# A nanobody against the ribonuclease VapC

The starting design is a 116-residue nanobody that lies across a mostly helical face of the bacterial ribonuclease VapC, using both its CDR loops and its framework.

Target: MIVLDTNVLSETMKPDPDDRAMIWFRAQSRDRLFTTAITKVEMLYGLRTMEHSERKEKKSAVINAILNVDFAGKVLSFDRDAARRYAEIFASRKEAGRPIEEFDAMIAAIAQSKGAILATRNVKDFVNCDIEVVNPWAVS

Starting nanobody: EVQLVESGGGLVQAGGSLGLSCSASGLSARDNDFGWYRQAPGKQREFVARIYSDGTIVYADTVKGRFTISRDNAKNTVYLQMNSLKPEDTAVYYCSSFEFLYTFYWGQGTLVTVSS

This is the structural model for those sequences.
Amino acid sequence: MIVLDTNVLSETMKPDPDDRAMIWFRAQSRDRLFTTAITKVEMLYGLRTMEHSERKEKKSAVINAILNVDFAGKVLSFDRDAARRYAEIFASRKEAGRPIEEFDAMIAAIAQSKGAILATRNVKDFVNCDIEVVNPWAVS
Amino acid sequence: EVQLVESGGGLVQAGGSLGLSCSASGLSARDNDFGWYRQAPGKQREFVARIYSDGTIVYADTVKGRFTISRDNAKNTVYLQMNSLKPEDTAVYYCSSFEFLYTFYWGQGTLVTVSS
């Protein structure tokens, strides 16, 4: 199980995505790829704030298909187990003097609750979260 | 470059049938995923059907049992057979292709009008 953060999933929607990330994606089985309700929040919010245009219409259709078709049953919730793990992650990072952003802590907690690998470009944002992290852009 | 060209749109009576086709050039139909989307006047573009390169097929709930997506890899063409058409199926229908999950190409669309 691999959880994609928002930046990783967004790369797959670009017309000319980075080759390193795409090599990593092509090596993965679709059945192993998951995302989170937090990423869904970020994507839907981004659409909501765009001005009306044909570009918005196309992007909305793509994002909704990805979330509801490609990731059907694979958009992980922030549940009771994730909430327990969030409290520990958030408190531990604050005590270490390296506070983590709330959405990042939620994603980390979801990934930890599932024993999943987190795919992210921002590996350093997830230090000391007791999760395995991979950077698709750093793979050669 | 990649080009997707839809054809087969037109006027049809409610309860009728219509077949759409999408001719692809600049990519191999065998190695790519394809989909159909539609946009009614004043509405957002919505998903209709998808066919993956591995043969997996998915439909929107609103068209299940009425629409059939298929492909002919030898002709580099994707089809949408629409049966039991309703006035609410009136829209511009767009073909799209996906290289893996992350690249979208769009056709210019073909208009389908379903009269009551």
């Amino acid at each position: 199980m691999i959880v994609l953060d928002t930046n990783v999933l967004s790369e797959t929607m670009k017309p000319d995505p980075d080759d390193r990330a795409m090599i990593w994606f092509r090596a993965q089985s679709r059945d192993r790829l998951f995302t989170t309700a937090i990423t869904k929040v970020e994507m839907l919010y981004g659409l909501r704030t765009m001005e009306h245009s044909e570009r918005k219409e196309k992007k909305s259709a793509v994002i909704n298909a990805i979330l509801n078709v490609d990731f059907a049953g694979k958009v992980l919730s922030f549940d009771r187990d994730a909430a327990r793990r969030y409290a520990e992650i958030f408190a531990s990072r604050k005590e270490a003097g390296r506070p983590i952003e709330e959405f990042d802590a939620m994603i980390a907690a979801i990934a930890q609750s599932k024993g999943a690998i987190l795919a992210t470009r921002n590996v350093k944002d997830f230090v000391n979260c007791d999760i395995e992290v991979v950077n698709p852009w750093a793979v050669s | 470059e990649v080009q997707l060209v839809e054809s087969g749109g037109g006027l049809v009576q409610a309860g009728g049938s219509l077949g759409l086709s999408c001719s692809a050039s600049g990519l191999s139909a065998r190695d790519n995923d394809f989909g159909w989307y539609r946009q009614a006047p004043g509405k957002q573009r919505e998903f209709v059907a998808r066919i993956y390169s591995d043969g997996t097929i998915v439909y929107a709930d609103t068209v299940k049992g009425r629409f059939t997506i298929s492909r002919d890899n030898a002709k580099n063409t994707v089809y949408l057979q629409m049966n039991s058409l309703k006035p609410e199926d009136t829209a511009v229908y767009y073909c799209s292709s996906f290289e893996f999950l992350y690249t979208f190409y769009w056709g210019q669309g073909t208009l389908v009008t379903v009269s009551s």

Residues are numbered sequentially along each chain, without an antibody scheme. Every structure and every effect on binding here is a computational judgment, not a measurement.

The nanobody's framework rests on the target helix running from Glu54 to Val69. Binder Asp33 pairs with target Arg30, and binder Arg50 with target Asp70, while CDR3 reaches target Thr12, Met22 and Phe25. Below, substituted positions are always the binder's, and the residues they contact are the target's.

## The CDR3 loop

The first variant is p.Tyr102Asp. This CDR3 tyrosine packs against Thr12, Pro17 and Met22, and hydrogen-bonds to Arg26 and the Thr12 backbone. The variant is predicted to be a far weaker hit than the starting design. No reliable pose emerges, perhaps because a carboxylate is costly to bury against a largely nonpolar patch.

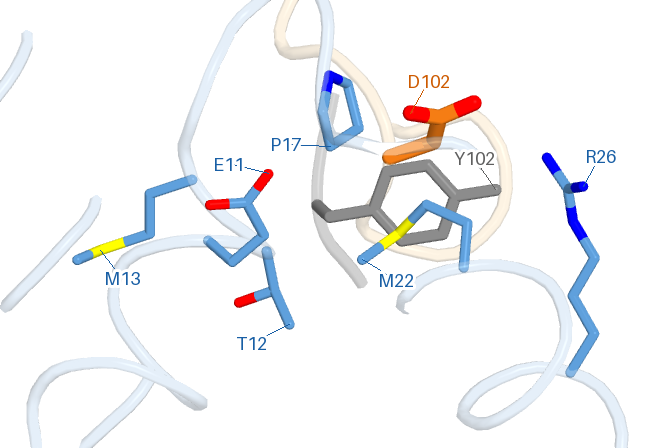
p.Tyr102Asp laid onto the earlier pose near target Thr12, Pro17, Met22 and Arg26, with the old side chain gray, the new one orange and target residues blue. Only one of the repeated predictions is pictured each time, with dashes for its possible hydrogen bonds; the discussion ignores those that don't recur across predictions.

The substitution p.Phe98Arg replaces a CDR3 ring that has no consistent partner. It greatly strengthens predicted binding, and the variant becomes the current lead. Arg98 forms a salt bridge with Asp70, which likely explains the gain: an idle position now complements a target charge. Nearby, binder Phe100 shifts from Phe25 to Met22, and binder Leu101 takes up Phe25.

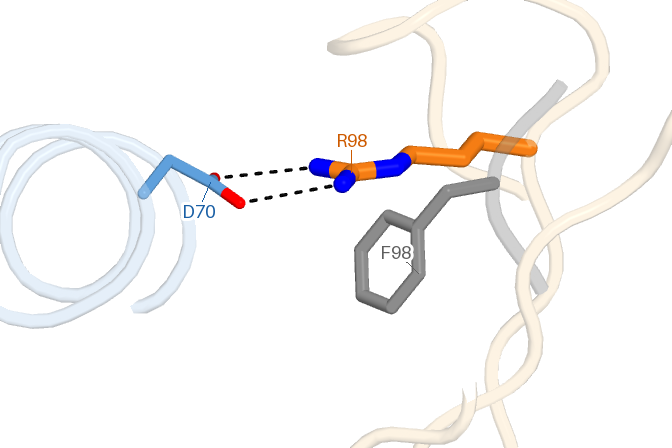
p.Phe98Arg beside target Asp70.

Next comes p.Asp54Tyr/p.Leu101Trp/p.Tyr102Leu/p.Phe104Met. In the current lead, CDR2's Asp54 has no steady contact, Leu101 touches Phe25, Tyr102 touches Thr12 and Met13, and Phe104 touches Val62. For predicted binding, the set is detrimental. Tyr54 reaches Arg30, Leu102 meets Pro17 and Met22, Met104 keeps Val62, and Trp101 pushes in among Leu4, Leu9, Leu33 and Phe71. These contacts do not explain the loss, though the bulky indole may strain the fit.

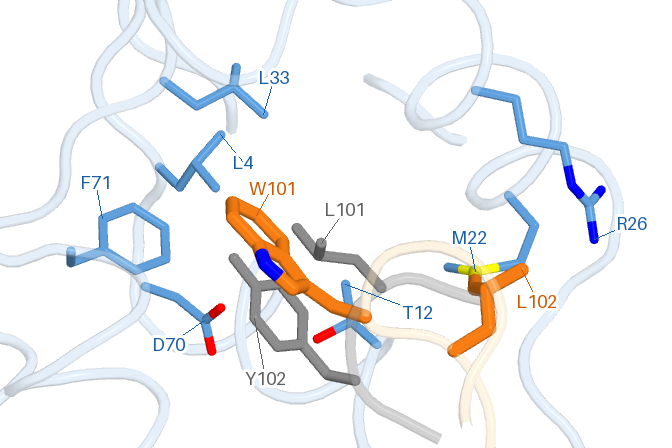
p.Leu101Trp and p.Tyr102Leu among target Leu4, Thr12, Met22, Leu33 and Phe71.

## CDR1 and CDR2 alongside CDR3

In p.Tyr52Asp/p.Tyr102Phe, CDR2 loses a tyrosine that packs on Arg30 and hydrogen-bonds to Asp70, and CDR3 loses the one on Thr12 and Met13. Once these changes are made, the binder is expected to grip far more loosely than the current lead. Asp52 finds no steady partner, while Phe102 extends toward Leu9, Ile66, Asp70 and Phe71. Either lost CDR2 contacts or a rearranged CDR3 could be responsible.

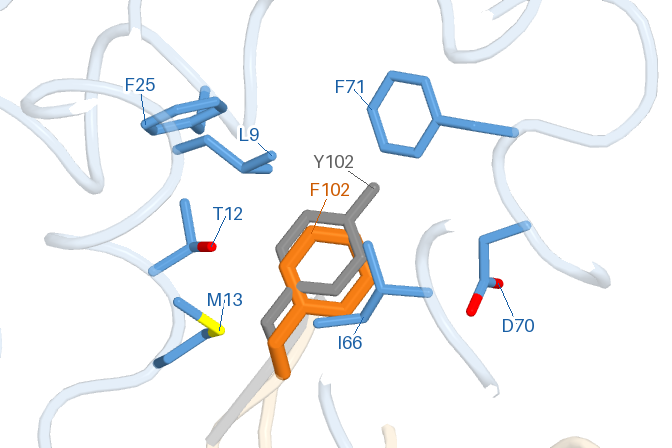
p.Tyr102Phe with target Leu9, Thr12, Met13, Ile66, Asp70 and Phe71.

The variant p.Arg30Phe/p.Arg98Lys alters the binder's own Arg30, which sits in CDR1 near the like-charged target Arg26, and the arginine bridging to Asp70. It is predicted to be a much weaker hit, and has no dependable pose. Lysine keeps the charge but may not reproduce arginine's reach and hydrogen bonding; the new phenylalanine could also be at fault.

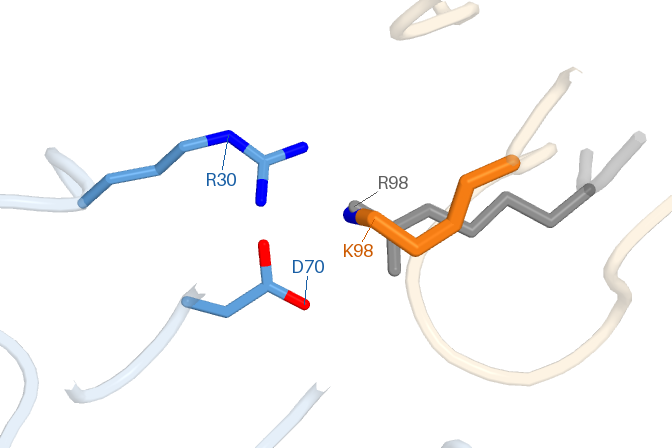
p.Arg98Lys with target Arg30 and Asp70.

The set p.Arg30Glu/p.Tyr52Asp/p.Phe100Tyr/p.Phe104Val changes the same CDR1 and CDR2 residues, along with Phe100, on Pro17, Met22 and Arg26, and Phe104, on Val62. It leaves predicted binding about as is, and the current lead stays. Glu30 and Asp52 make no stable contacts, Tyr100 only grazes Met22 and Arg30, and Val104 keeps Val62. Relief of charge repulsion may offset lost packing. Evidently Asp52 can be tolerated in some settings.

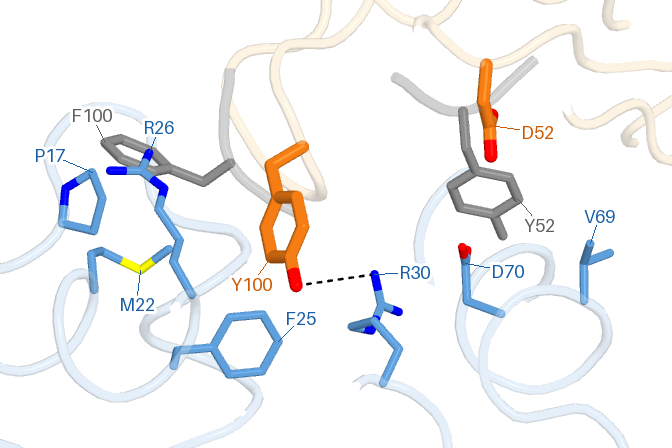
p.Phe100Tyr and p.Tyr52Asp near target Met22, Arg26, Arg30 and Asp70.

The pair p.Tyr52Glu/p.Phe104Leu again replaces the tyrosine on Arg30 and Asp70 and the ring on Val62. For predicted binding it is beneficial, and this variant becomes the current lead. Glu52, longer than aspartate, forms a salt bridge with Arg30 despite lying near Asp70, while Leu104 just brushes Pro15. Binder Glu99 also gains a salt bridge with Arg26. Better charge pairing is a plausible cause, although neither substitution is tested alone.

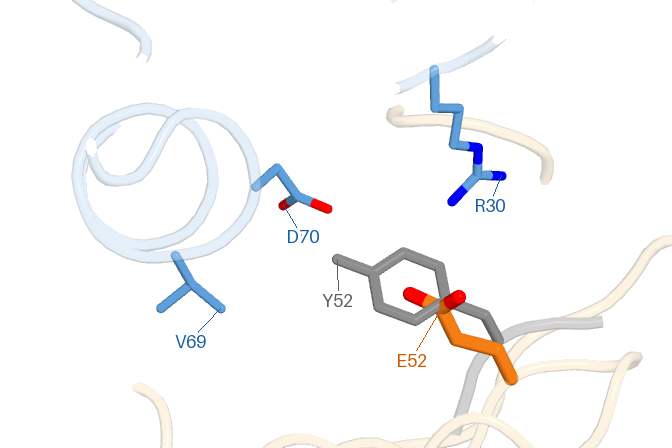
p.Tyr52Glu with target Arg30, Val69 and Asp70.

The variant p.Asp54Ser/p.Phe100Leu/p.Tyr102Ala/p.Thr103Val changes the idle Asp54 and much of CDR3. Phe100 lies on Met22 and Phe25, and Thr103 on Val62; Tyr102 now covers Met13, Lys14 and Pro15 and bonds to the Thr12 backbone. With these changes, the binder is expected to grip more tightly, and it becomes the current lead. Ser54 stays idle, Leu100 packs on Met22, Phe25 and Arg26, and Val103 keeps Val62. Ala102 retains Met13 and the backbone bond, binder Leu101 adds its own backbone bond to Thr12, and binder Leu104 settles on Pro15. Smaller side chains may let the loop sit closer, though binder Glu52 loses its salt bridge.

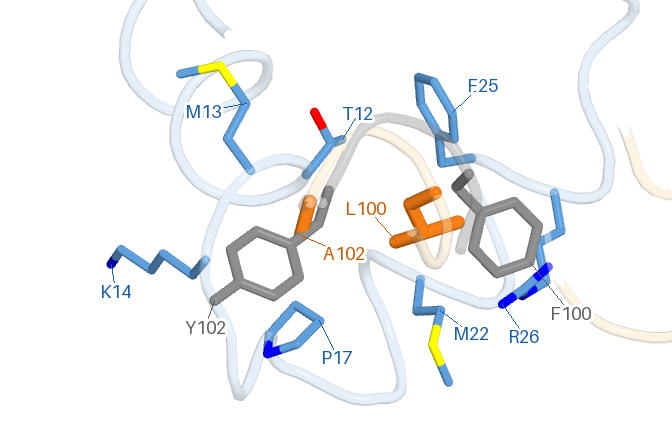
p.Phe100Leu and p.Tyr102Ala against target Thr12, Met13, Met22, Phe25 and Arg26.

## Around target Asp70

In p.Arg50Ser/p.Leu104Met, the outgoing residues are the CDR2 arginine paired with Asp70 and the leucine on Pro15. The variant is predicted to be a far weaker hit than the current lead. Ser50 scarcely reaches Val69, Met104 moves to Val62, and binder Leu101 loses its backbone bond. New salt bridges from binder Asp33 and Glu52 to Arg30 do not compensate. Losing a partner for Asp70 is a likely, but not isolated, cause.

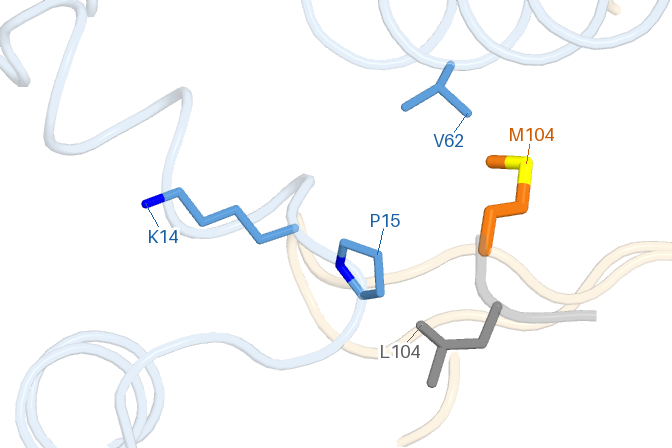
p.Leu104Met with target Lys14, Pro15 and Val62.

The set p.Arg50Tyr/p.Glu52Ile/p.Glu99Tyr/p.Val103Thr replaces Arg50 and Glu52, both near Asp70, as well as Glu99, paired with Arg26, and Val103, on Val62. It sharply weakens predicted binding, and no trustworthy pose remains. Removing the charges that pair with Asp70 and Arg26 probably costs more than the neutral replacements can return.

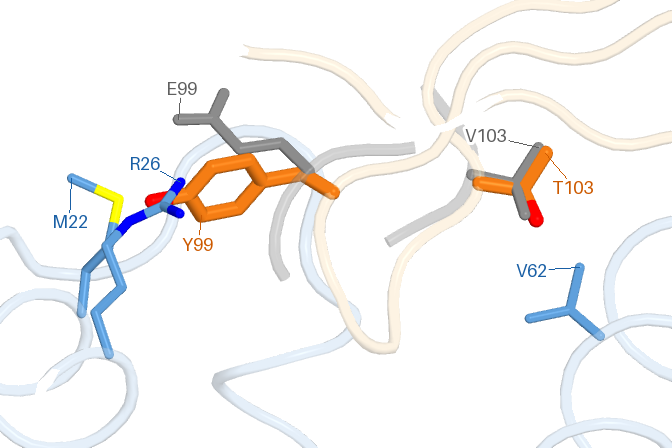
p.Val103Thr and p.Glu99Tyr laid onto the earlier pose near target Met22, Arg26 and Val62.

The single substitution p.Arg98His replaces an arginine that bridges to Asp70 but also lies near the positive target Arg30. For predicted binding, it is detrimental. Histidine, shorter and mostly neutral, makes no lasting contact, suggesting that the salt bridge outweighs the repulsion.

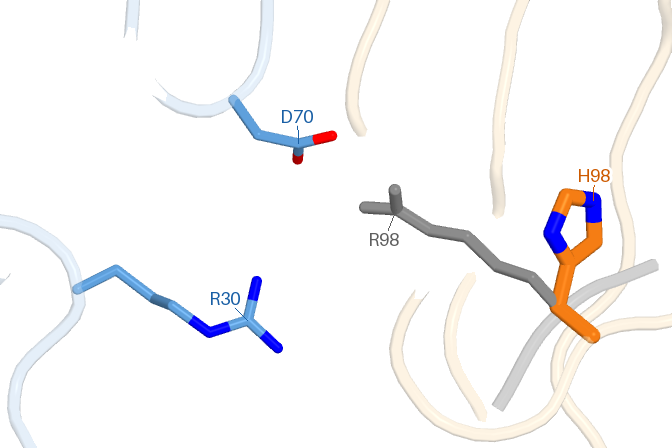
p.Arg98His with target Arg30 and Asp70.

The pair p.Arg50Trp/p.Arg98Lys changes both arginines that engage Asp70. The resulting binder is expected to grip far more loosely, and cannot be placed with confidence. Tryptophan cannot supply the missing charge, and lysine again fails to sustain the interface, though it is never tested alone.

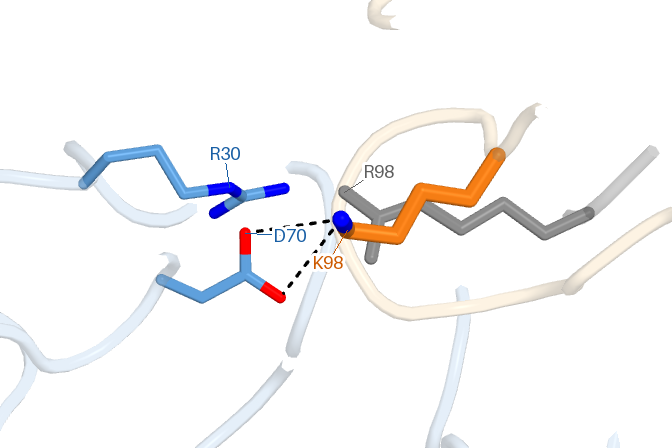
p.Arg98Lys near target Arg30 and Asp70.

## CDR3 against the target helices

The substitution p.Leu101Ile alters a residue that packs on Thr12, Phe25 and Ile66 and bonds to the Thr12 backbone. The variant is predicted to be a weaker hit than the current lead. Ile101 keeps the Thr12 and Ile66 packing but loses Phe25 and the backbone bond, and binder Leu104 leaves Pro15. Branching next to the backbone probably disturbs the loop's fit.

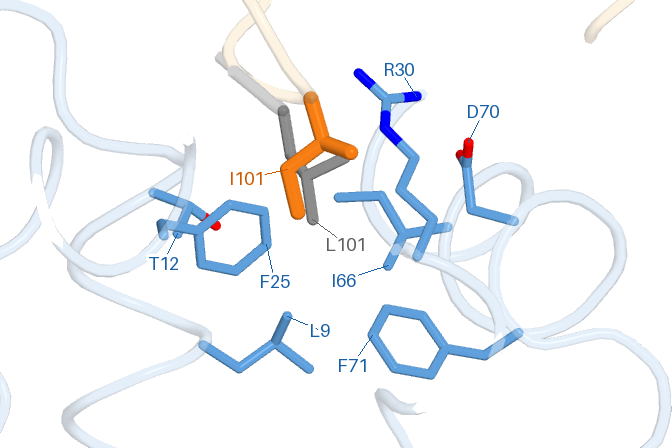
p.Leu101Ile among target Thr12, Phe25, Ile66 and Phe71.

With p.Arg98Tyr, the arginine between Asp70 and Arg30 gives way to an aromatic ring. This weakens predicted binding. Like phenylalanine and histidine here, tyrosine finds no steady partner, again pointing to the value of the salt bridge.

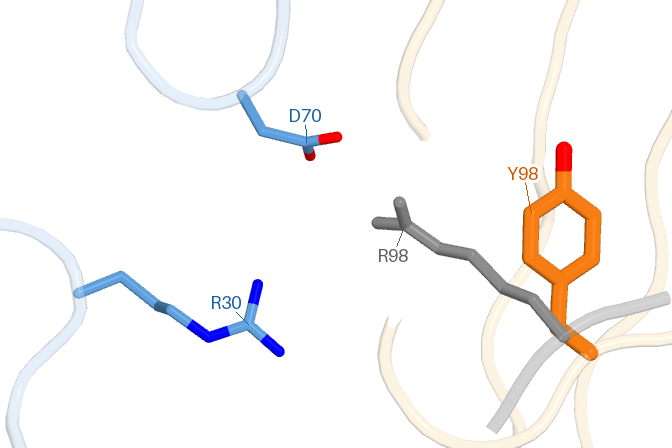
p.Arg98Tyr with target Arg30 and Asp70.

The variant p.Val58Ile/p.Glu99Asp/p.Leu101Val/p.Val103Trp changes CDR2's Val58, on Val69, and the CDR3 residues facing Arg26, the Thr12–Phe25–Ile66 patch and Val62. For predicted binding, it is strongly detrimental. Ile58 keeps Val69, but Asp99 loses Arg26, Val101 loses Ile66 and the backbone bond, and Trp103 leaves Val62 to skim Thr12. Shortened and oversized side chains may both contribute.

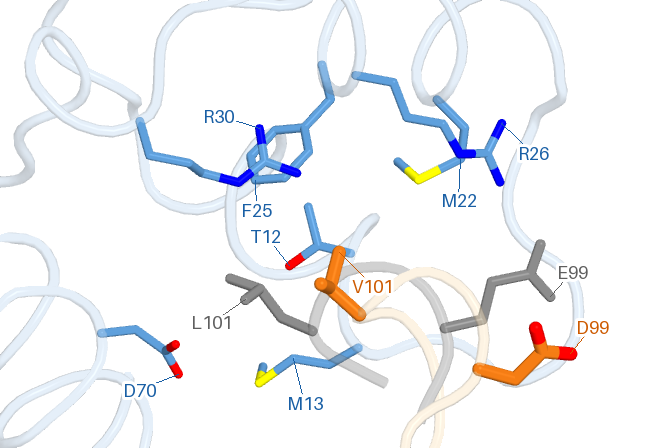
p.Leu101Val and p.Glu99Asp near target Thr12, Phe25 and Arg26.

## What the VapC surface favors

The best design carries p.Tyr52Glu/p.Asp54Ser/p.Phe98Arg/p.Phe100Leu/p.Tyr102Ala/p.Thr103Val/p.Phe104Leu. Its modelled interface is confident, and its predicted binding is far better than the starting design's.

Final nanobody: EVQLVESGGGLVQAGGSLGLSCSASGLSARDNDFGWYRQAPGKQREFVARIESSGTIVYADTVKGRFTISRDNAKNTVYLQMNSLKPEDTAVYYCSSRELLAVLYWGQGTLVTVSS

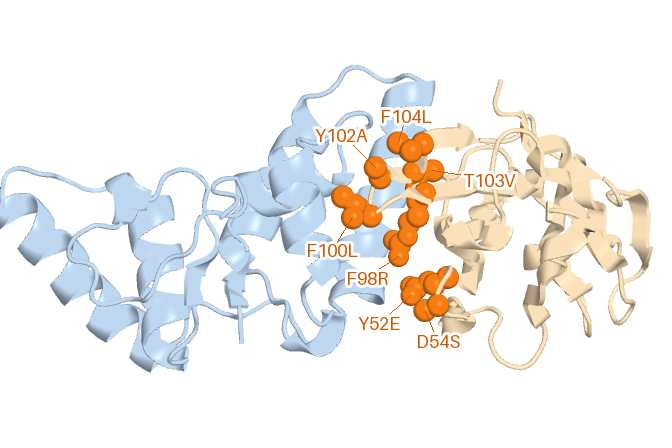
The final complex, with the target pale blue, the binder pale orange and side chains that differ from the start as orange spheres.

The predictions favor arginines at binder positions 50 and 98, both facing target Asp70, with the clearest evidence at 98. They also favor glutamate at 99, long enough to reach target Arg26. The rest of the CDR3 contact suits modest nonpolar side chains: Leu100 on target Met22 and Phe25, Leu101 on Phe25 and Ile66, Ala102 on Met13, Val103 on Val62 and Leu104 on Pro15. Most of these arrived in combination, so their individual worth is uncertain. The backbone at binder positions 101 and 102 bonds to target Thr12, while unchanged framework residues Tyr37, Gln39, Arg45, Phe47 and Trp106 hold the target's Glu54–Val69 helix.

The predictions disfavor replacing either arginine, placing aspartate at 102, or using a β-branched residue at 101. Variants with tryptophan at 101 or 103 also fare worse, so added bulk is no guarantee of a better fit.